Designing a minibinder against an ArpU family regulator

The target is an ArpU family transcriptional regulator from Furfurilactobacillus, or possibly one domain of it. The site spans helices and their connecting loops, with a hydrophobic patch flanked by polar and charged residues.

Target sequence: MAENVNEDAVIEASKRELNKCGQLMRQAGRRMSELKSPVFDAQPKSPSYSNHTEERMAKRLDAENELRDILLAIELCDNKSKQILYDLYVDPSEYSDIEVMLHVGYQSSRYAYYKRRALLRFAEGYKQGEIFEKLETLA

Starting minibinder, 85 residues: DLFEAVVRELEAGDEPSREAAALLRRARRTGRPLQPEEYRRNGPPTRALARFIEAGGPLAPAAFEILEGLMLQDPSPAEDEEADR

Structure prediction before any mutation:
Amino acid sequence: MAENVNEDAVIEASKRELNKCGQLMRQAGRRMSELKSPVFDAQPKSPSYSNHTEERMAKRLDAENELRDILLAIELCDNKSKQILYDLYVDPSEYSDIEVMLHVGYQSSRYAYYKRRALLRFAEGYKQGEIFEKLETLA
Amino acid sequence: DLFEAVVRELEAGDEPSREAAALLRRARRTGRPLQPEEYRRNGPPTRALARFIEAGGPLAPAAFEILEGLMLQDPSPAEDEEADR
């Protein structure tokens, strides 16, 4: 972990990447049930026969790659962090913080600690620390 | 009494809100946080309570304090060590 980087800025960057999950899943044509396998297959489904077919296929592949990077970073986290991040950012139910607090059973200060830790651990695994590298360059 | 105000407002709402009020009354009656098997964590009543708080009305802070005191329990030190594995 880079000690020259503001943790709040890292957390906000992690949130920006994680918040893309819903849109990326729709663009890639993926559902939550398809994400349970540890093997992430990037093979696209058959494109439609529209005059936009090549452009749509490229966007779909881009979305699958971005989604893969996010999900891999989550999978590298400890089990508590995975649970919180999946519930908040991946699950299509769009659970709020209060709903996730109820799921894990933590009061607000303990929940805030584990959520903060989860977002920092996500940043450690996301694209091999790219968030930290970008924030160090801007510092 | 802020507890009664929260519960009465929930009782005036939809069925999940009325069930959330019943959970709060049960928790107060027992004097301890509810155990997970005593309610569905992501069921309609718990979601209704979360929505009540998130709507941000005048009773939302009181409802949140009630939720923390009656329905949530921080992990023990042993549970924290296990969570770090």

All structures and binding effects here are computed, not measured. Each step edits the template, meaning the best design so far, and is compared with it.

1. Binder loop residue L72 rests against target M101, L102, G105 and Q107. Does predicted binding go down after L72->P? No, it goes up, and the edit joins the template. Proline only grazes Q107, but binder P75 gains a backbone hydrogen bond to target R110, and binder D80 hydrogen-bonds to target Y106. A stiffer loop may position the residues that follow it better.

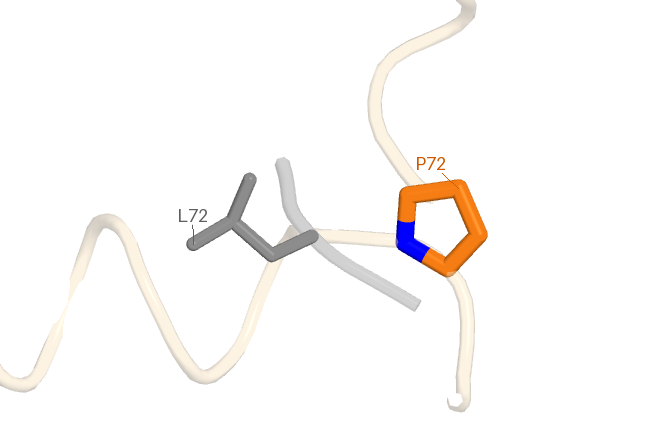
L72->P, with the old binder overlaid on the new pose, the old side chain gray and the new one orange; target residues, blue in close-ups, are too distant to appear here. Each close-up shows one of several predicted models, with close polar atoms joined by dashes; a bond that most other predictions lack is treated as absent in the text.

2. Binder D84 forms salt bridges with target K80 and R117, while lying near the like-charged target D78. Is D84->K an upgrade? No, a predicted downgrade, so the template stands. Lysine hardly reaches K80, and the bridges disappear. Those basic neighbours probably favor an acidic partner.

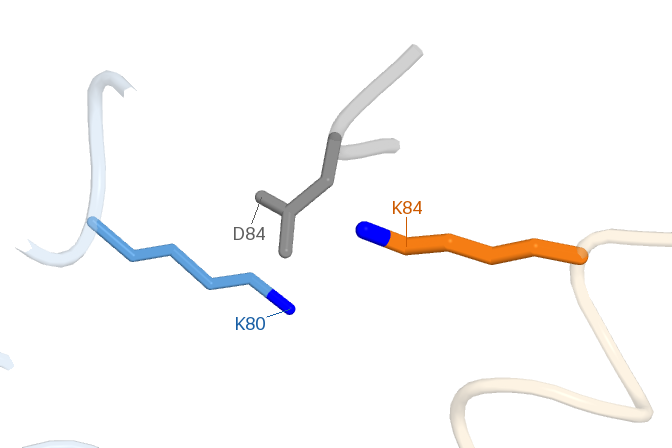
D84->K beside target K80, with the old binder overlaid on the new pose.

3. In the binder's tail, D80 hydrogen-bonds to target Y106 and Y114 and pairs with target R110. Is D80->I an improvement or a regression? A predicted regression, and it is dropped. Isoleucine lies against the same residues but offers neither charge nor hydrogen bonds, suggesting that packing alone is a poor substitute.

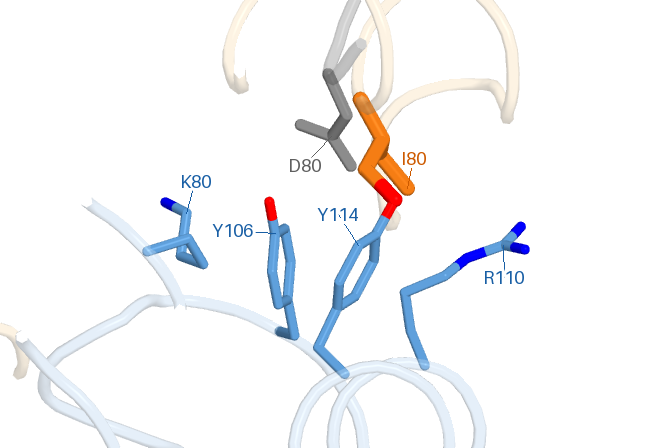
D80->I among target K80, Y106, R110 and Y114.

4. Binder E68, in helix 5, hydrogen-bonds to target Q107 and S108, while binder P72 brushes Q107. Does predicted binding fall with E68->Y/P72->H? Yes, steeply, and the template stays. No reliable pose emerges, so there are no new contacts to interpret. Losing either glutamate's hydrogen bonds or proline's rigidity could contribute.

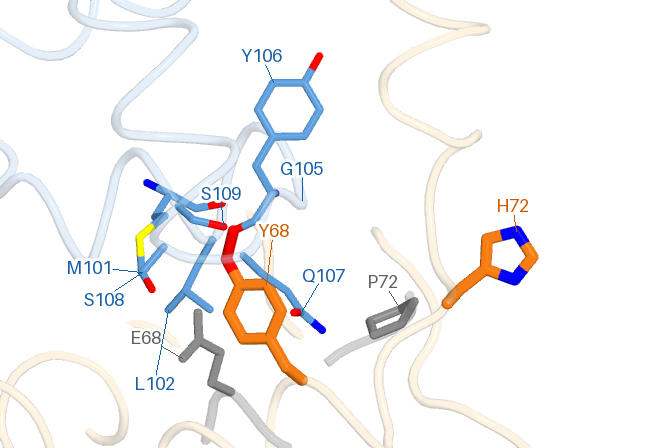
E68->Y/P72->H with target M101, L102 and G105 through S109.

5. Binder E68 still bonds to target Q107 and S108, and binder loop residue Q73 skims Q107. Is E68->L/Q73->P an upgrade? Yes, a predicted upgrade, and both edits carry forward. Both new residues touch the target only lightly, and position 68 loses its hydrogen bonds. Elsewhere, binder R40 gains a salt bridge to target D87, and binder M71 meets target M101. Loop stiffening may help, but this step cannot separate the edits.

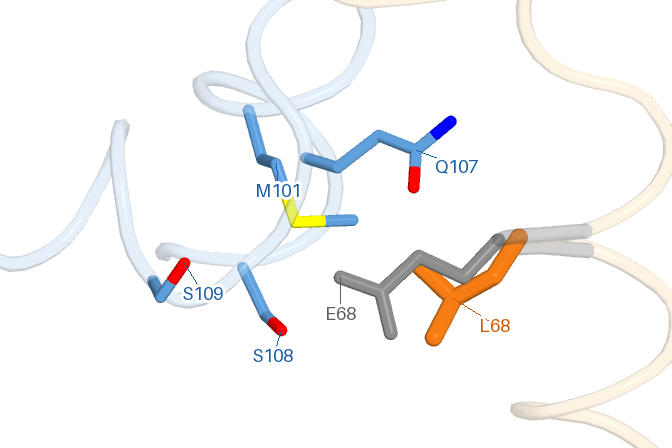
E68->L beside target M101, Q107, S108 and S109.

6. Binder Y39, in helix 3, leans on target L102, while the binder's terminal R85 has no lasting contact. Is Y39->F/R85->W an improvement or a regression? A predicted improvement, giving a new template. Phenylalanine keeps the L102 contact, tryptophan finds no steady partner, and binder P36 shifts from target H103 to G105. A less polar ring may suit leucine, though the contacts do not show which edit matters.

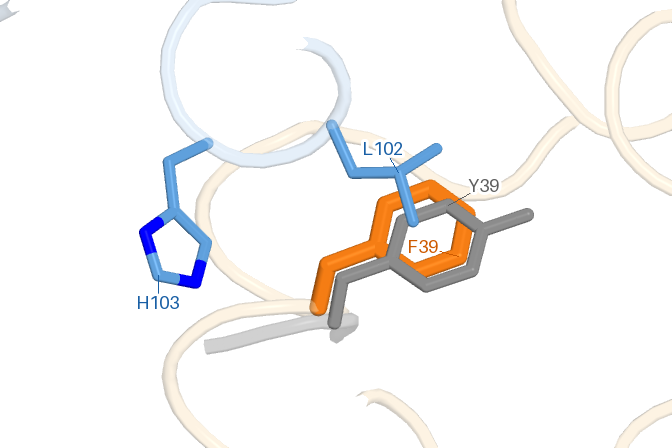
Y39->F beside target L102 and H103.

7. Binder D80 now engages target K80 as well as Y106, R110 and Y114. Does predicted binding drop after D80->Y? Yes, it drops, so aspartate stays. Tyrosine holds no stable contact, and binder P75 loses its backbone bond to R110. As with isoleucine, a larger, uncharged side chain seems unable to sustain this polar network.

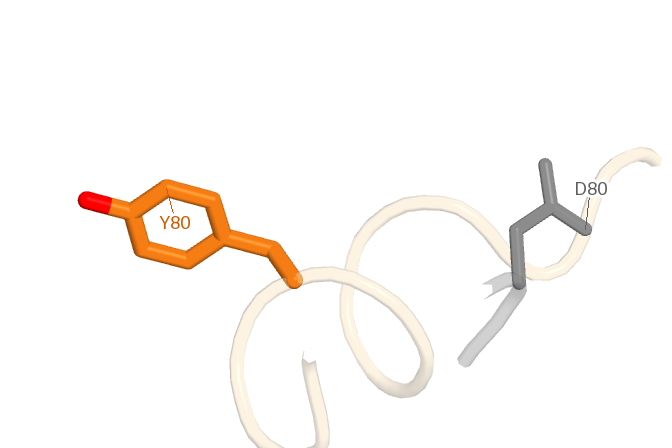
D80->Y, with the old binder overlaid on the new pose and no target residue near enough to draw.

8. Binder R47, in helix 4, forms a salt bridge with target E99 and bonds to the backbone of target S93. Binder loop residue M71 nestles against target M101, L102 and G105 through Q107. Is R47->Y/M71->K an upgrade? No, a large predicted downgrade, and neither edit is kept. The binder cannot be placed with confidence. Removing an ion pair and putting charge on a hydrophobic patch are both plausible causes.

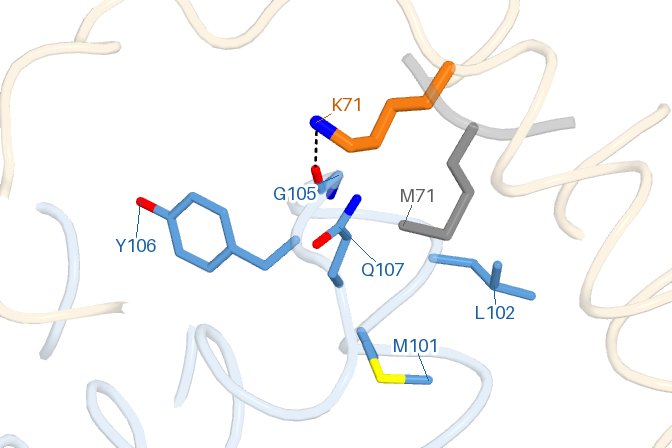
M71->K with target M101, L102, G105, Y106 and Q107.

9. Binder M71 covers that same patch, and binder P73 just reaches target Q107. Is M71->Q/P73->T an improvement or a regression? A large predicted regression, leaving the template unchanged. Glutamine touches target L102 and Q107 and bonds to the Y106 backbone, but loses M101 and G105; threonine makes no lasting contact. Poorer hydrophobic packing, a looser loop or both may be responsible.

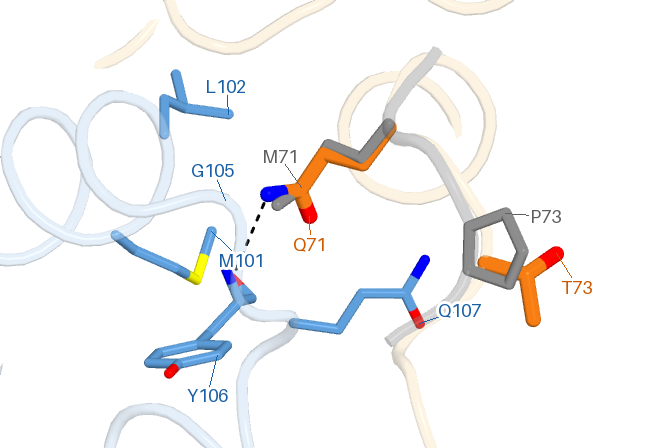
M71->Q/P73->T with target M101, L102, G105, Y106 and Q107.

10. Binder L68 sits against target Q107. Does predicted binding go down after L68->E? No, it rises, and glutamate returns to the template. The hydrogen bonds to target Q107 and S108 reappear, and binder E81 gains a salt bridge to target R117. This spot seems to prefer a hydrogen-bond acceptor, which suggests that Q73->P drove the gain in step 5.

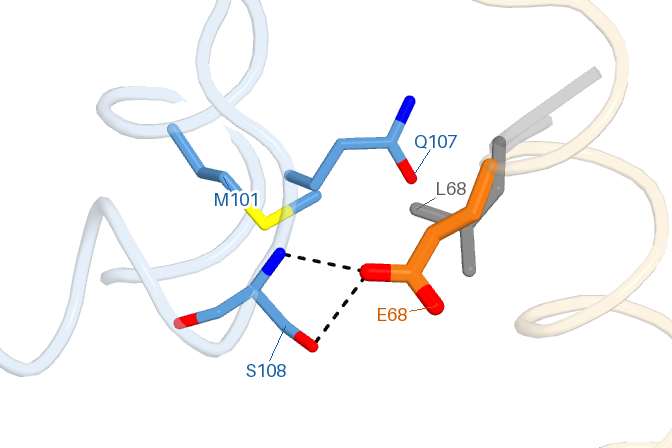
L68->E beside target M101, Q107 and S108.

11. Binder L67, in helix 5, presses against target L102. Is L67->P an upgrade? No, a severe predicted downgrade, so leucine stays. No dependable pose is found. Proline lacks the backbone hydrogen that a helix relies on, so it probably distorts this one while removing a hydrophobic contact.

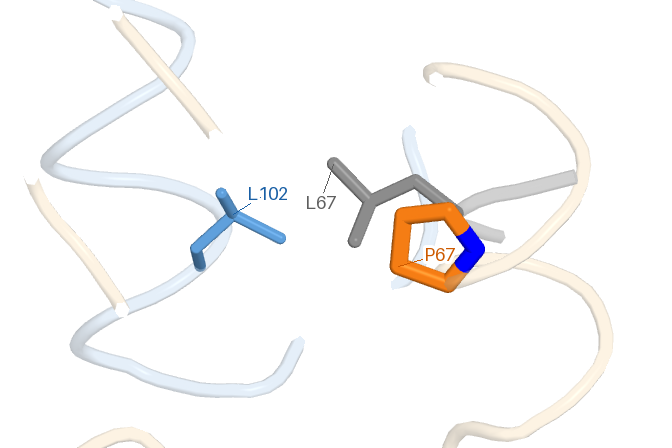
L67->P with target L102.

12. Binder E82, in the tail, has no regular partner on the target. Is E82->A an improvement or a regression? Neither; it is predicted to perform about on par, and the template keeps glutamate. Alanine also stays unengaged, so this side chain probably matters little to the interface.

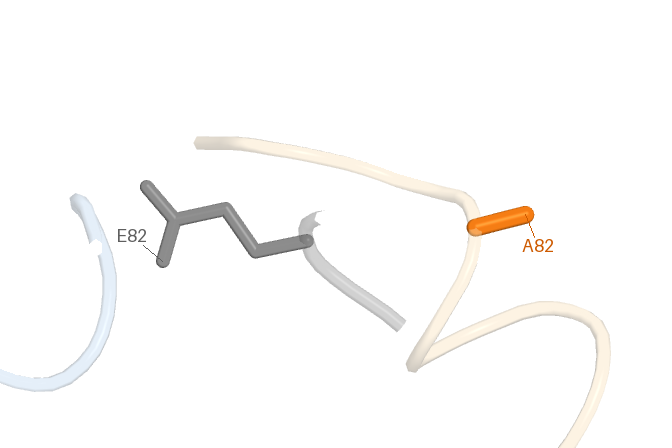
E82->A, with the old binder overlaid on the new pose and no target residue within drawing range.

13. Binder R40, in helix 3, lies against target H103 and bonds to its backbone, while binder R47 holds target S93 and E99. Does predicted binding fall with R40->Y/R47->H? Yes, sharply, and both arginines stay. Tyrosine touches H103 without the hydrogen bond. Histidine hydrogen-bonds to E99 but loses the salt bridge and S93. Arginine's reach and charge likely matter, though each edit's share is unknown.

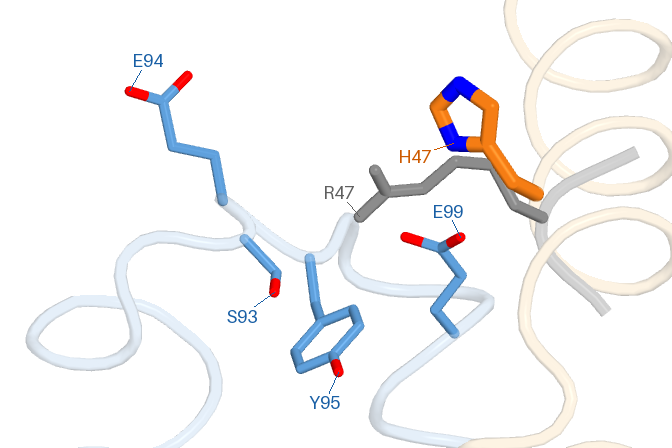
R47->H with target S93, E94, Y95 and E99.

14. Neither binder G43, in helix 4, nor binder E82 keeps steady contact with the target. Is G43->P/E82->A an upgrade? No, a large predicted downgrade, and the pair is discarded. Neither new residue engages the target, yet binder P36 loses target G105, binder A50 loses target E99, and binder R40 loses its bond to target H103. Since E82->A alone changes little, proline is the likely cause, perhaps by shifting helices 3 and 4.

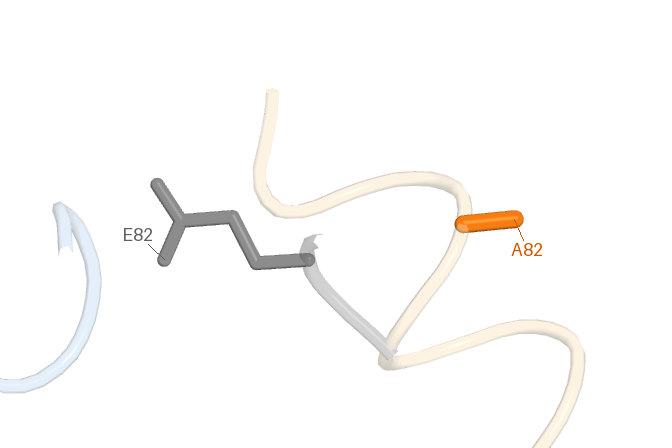
E82->A, with the old binder overlaid on the new pose and no target residue close enough to show.

15. Binder E54, in helix 4, hydrogen-bonds to target S96 and rests on target I98. Is E54->R an improvement or a regression? Neither; predicted binding stays about level, and the template is unchanged. Arginine lies against both residues without the hydrogen bond, suggesting that a long side chain of either charge can serve.

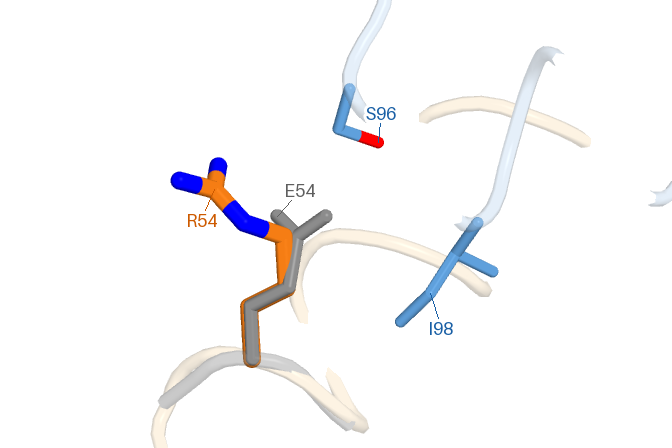
E54->R beside target S96 and I98.

16. Binder F39 contacts target L102, and binder R47 bonds to target S93 and E99. Does predicted binding go down after F39->K/R47->M? Yes, a long way, and the template stands. Lysine only grazes target L102 and H103, methionine scarcely meets E99, and binder R40 lets go of H103. Losing hydrophobic packing, the salt bridge or both could explain the fall.

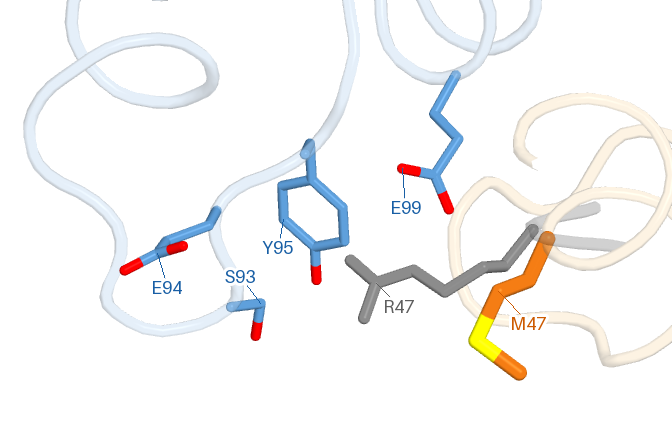
R47->M with target S93, E94, Y95 and E99.

The best design overall is the template from step 10. It differs from the start by Y39->F/L72->P/Q73->P/R85->W, ranks far above it in predicted binding, and has a confidently modelled interface.

Final sequence: DLFEAVVRELEAGDEPSREAAALLRRARRTGRPLQPEEFRRNGPPTRALARFIEAGGPLAPAAFEILEGLMPPDPSPAEDEEADW

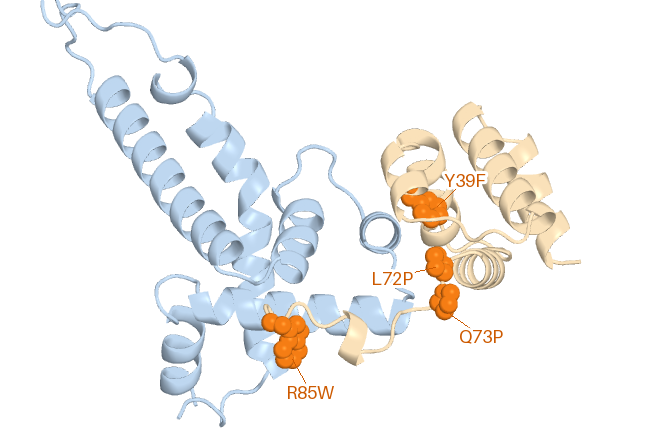
The whole final complex, with the target pale blue, the binder pale orange and side chains that differ from the start as orange spheres.

The predictions favor a binder that covers target I98, M101 and L102 with largely nonpolar side chains, here F39, T46, A50, I53, F64, L67 and M71. Around that patch, they favor arginines at binder positions 40 and 47, the first for target H103 and the second for target S93 and E99. Glutamate at binder 68 suits target Q107 and S108, and aspartate at binder 80 suits target K80, Y106, R110 and Y114. Prolines are favored in the binder loop at 72 and 73, while binder 54 and 82 tolerate the edits tried.

In the binder, the predictions argue against proline at helical positions 43 and 67, bulky neutral residues at 80, and lysine at 84. On the less direct evidence of paired edits, they also argue against replacing either interface arginine or putting lysine at 39 and polar or charged side chains at 71.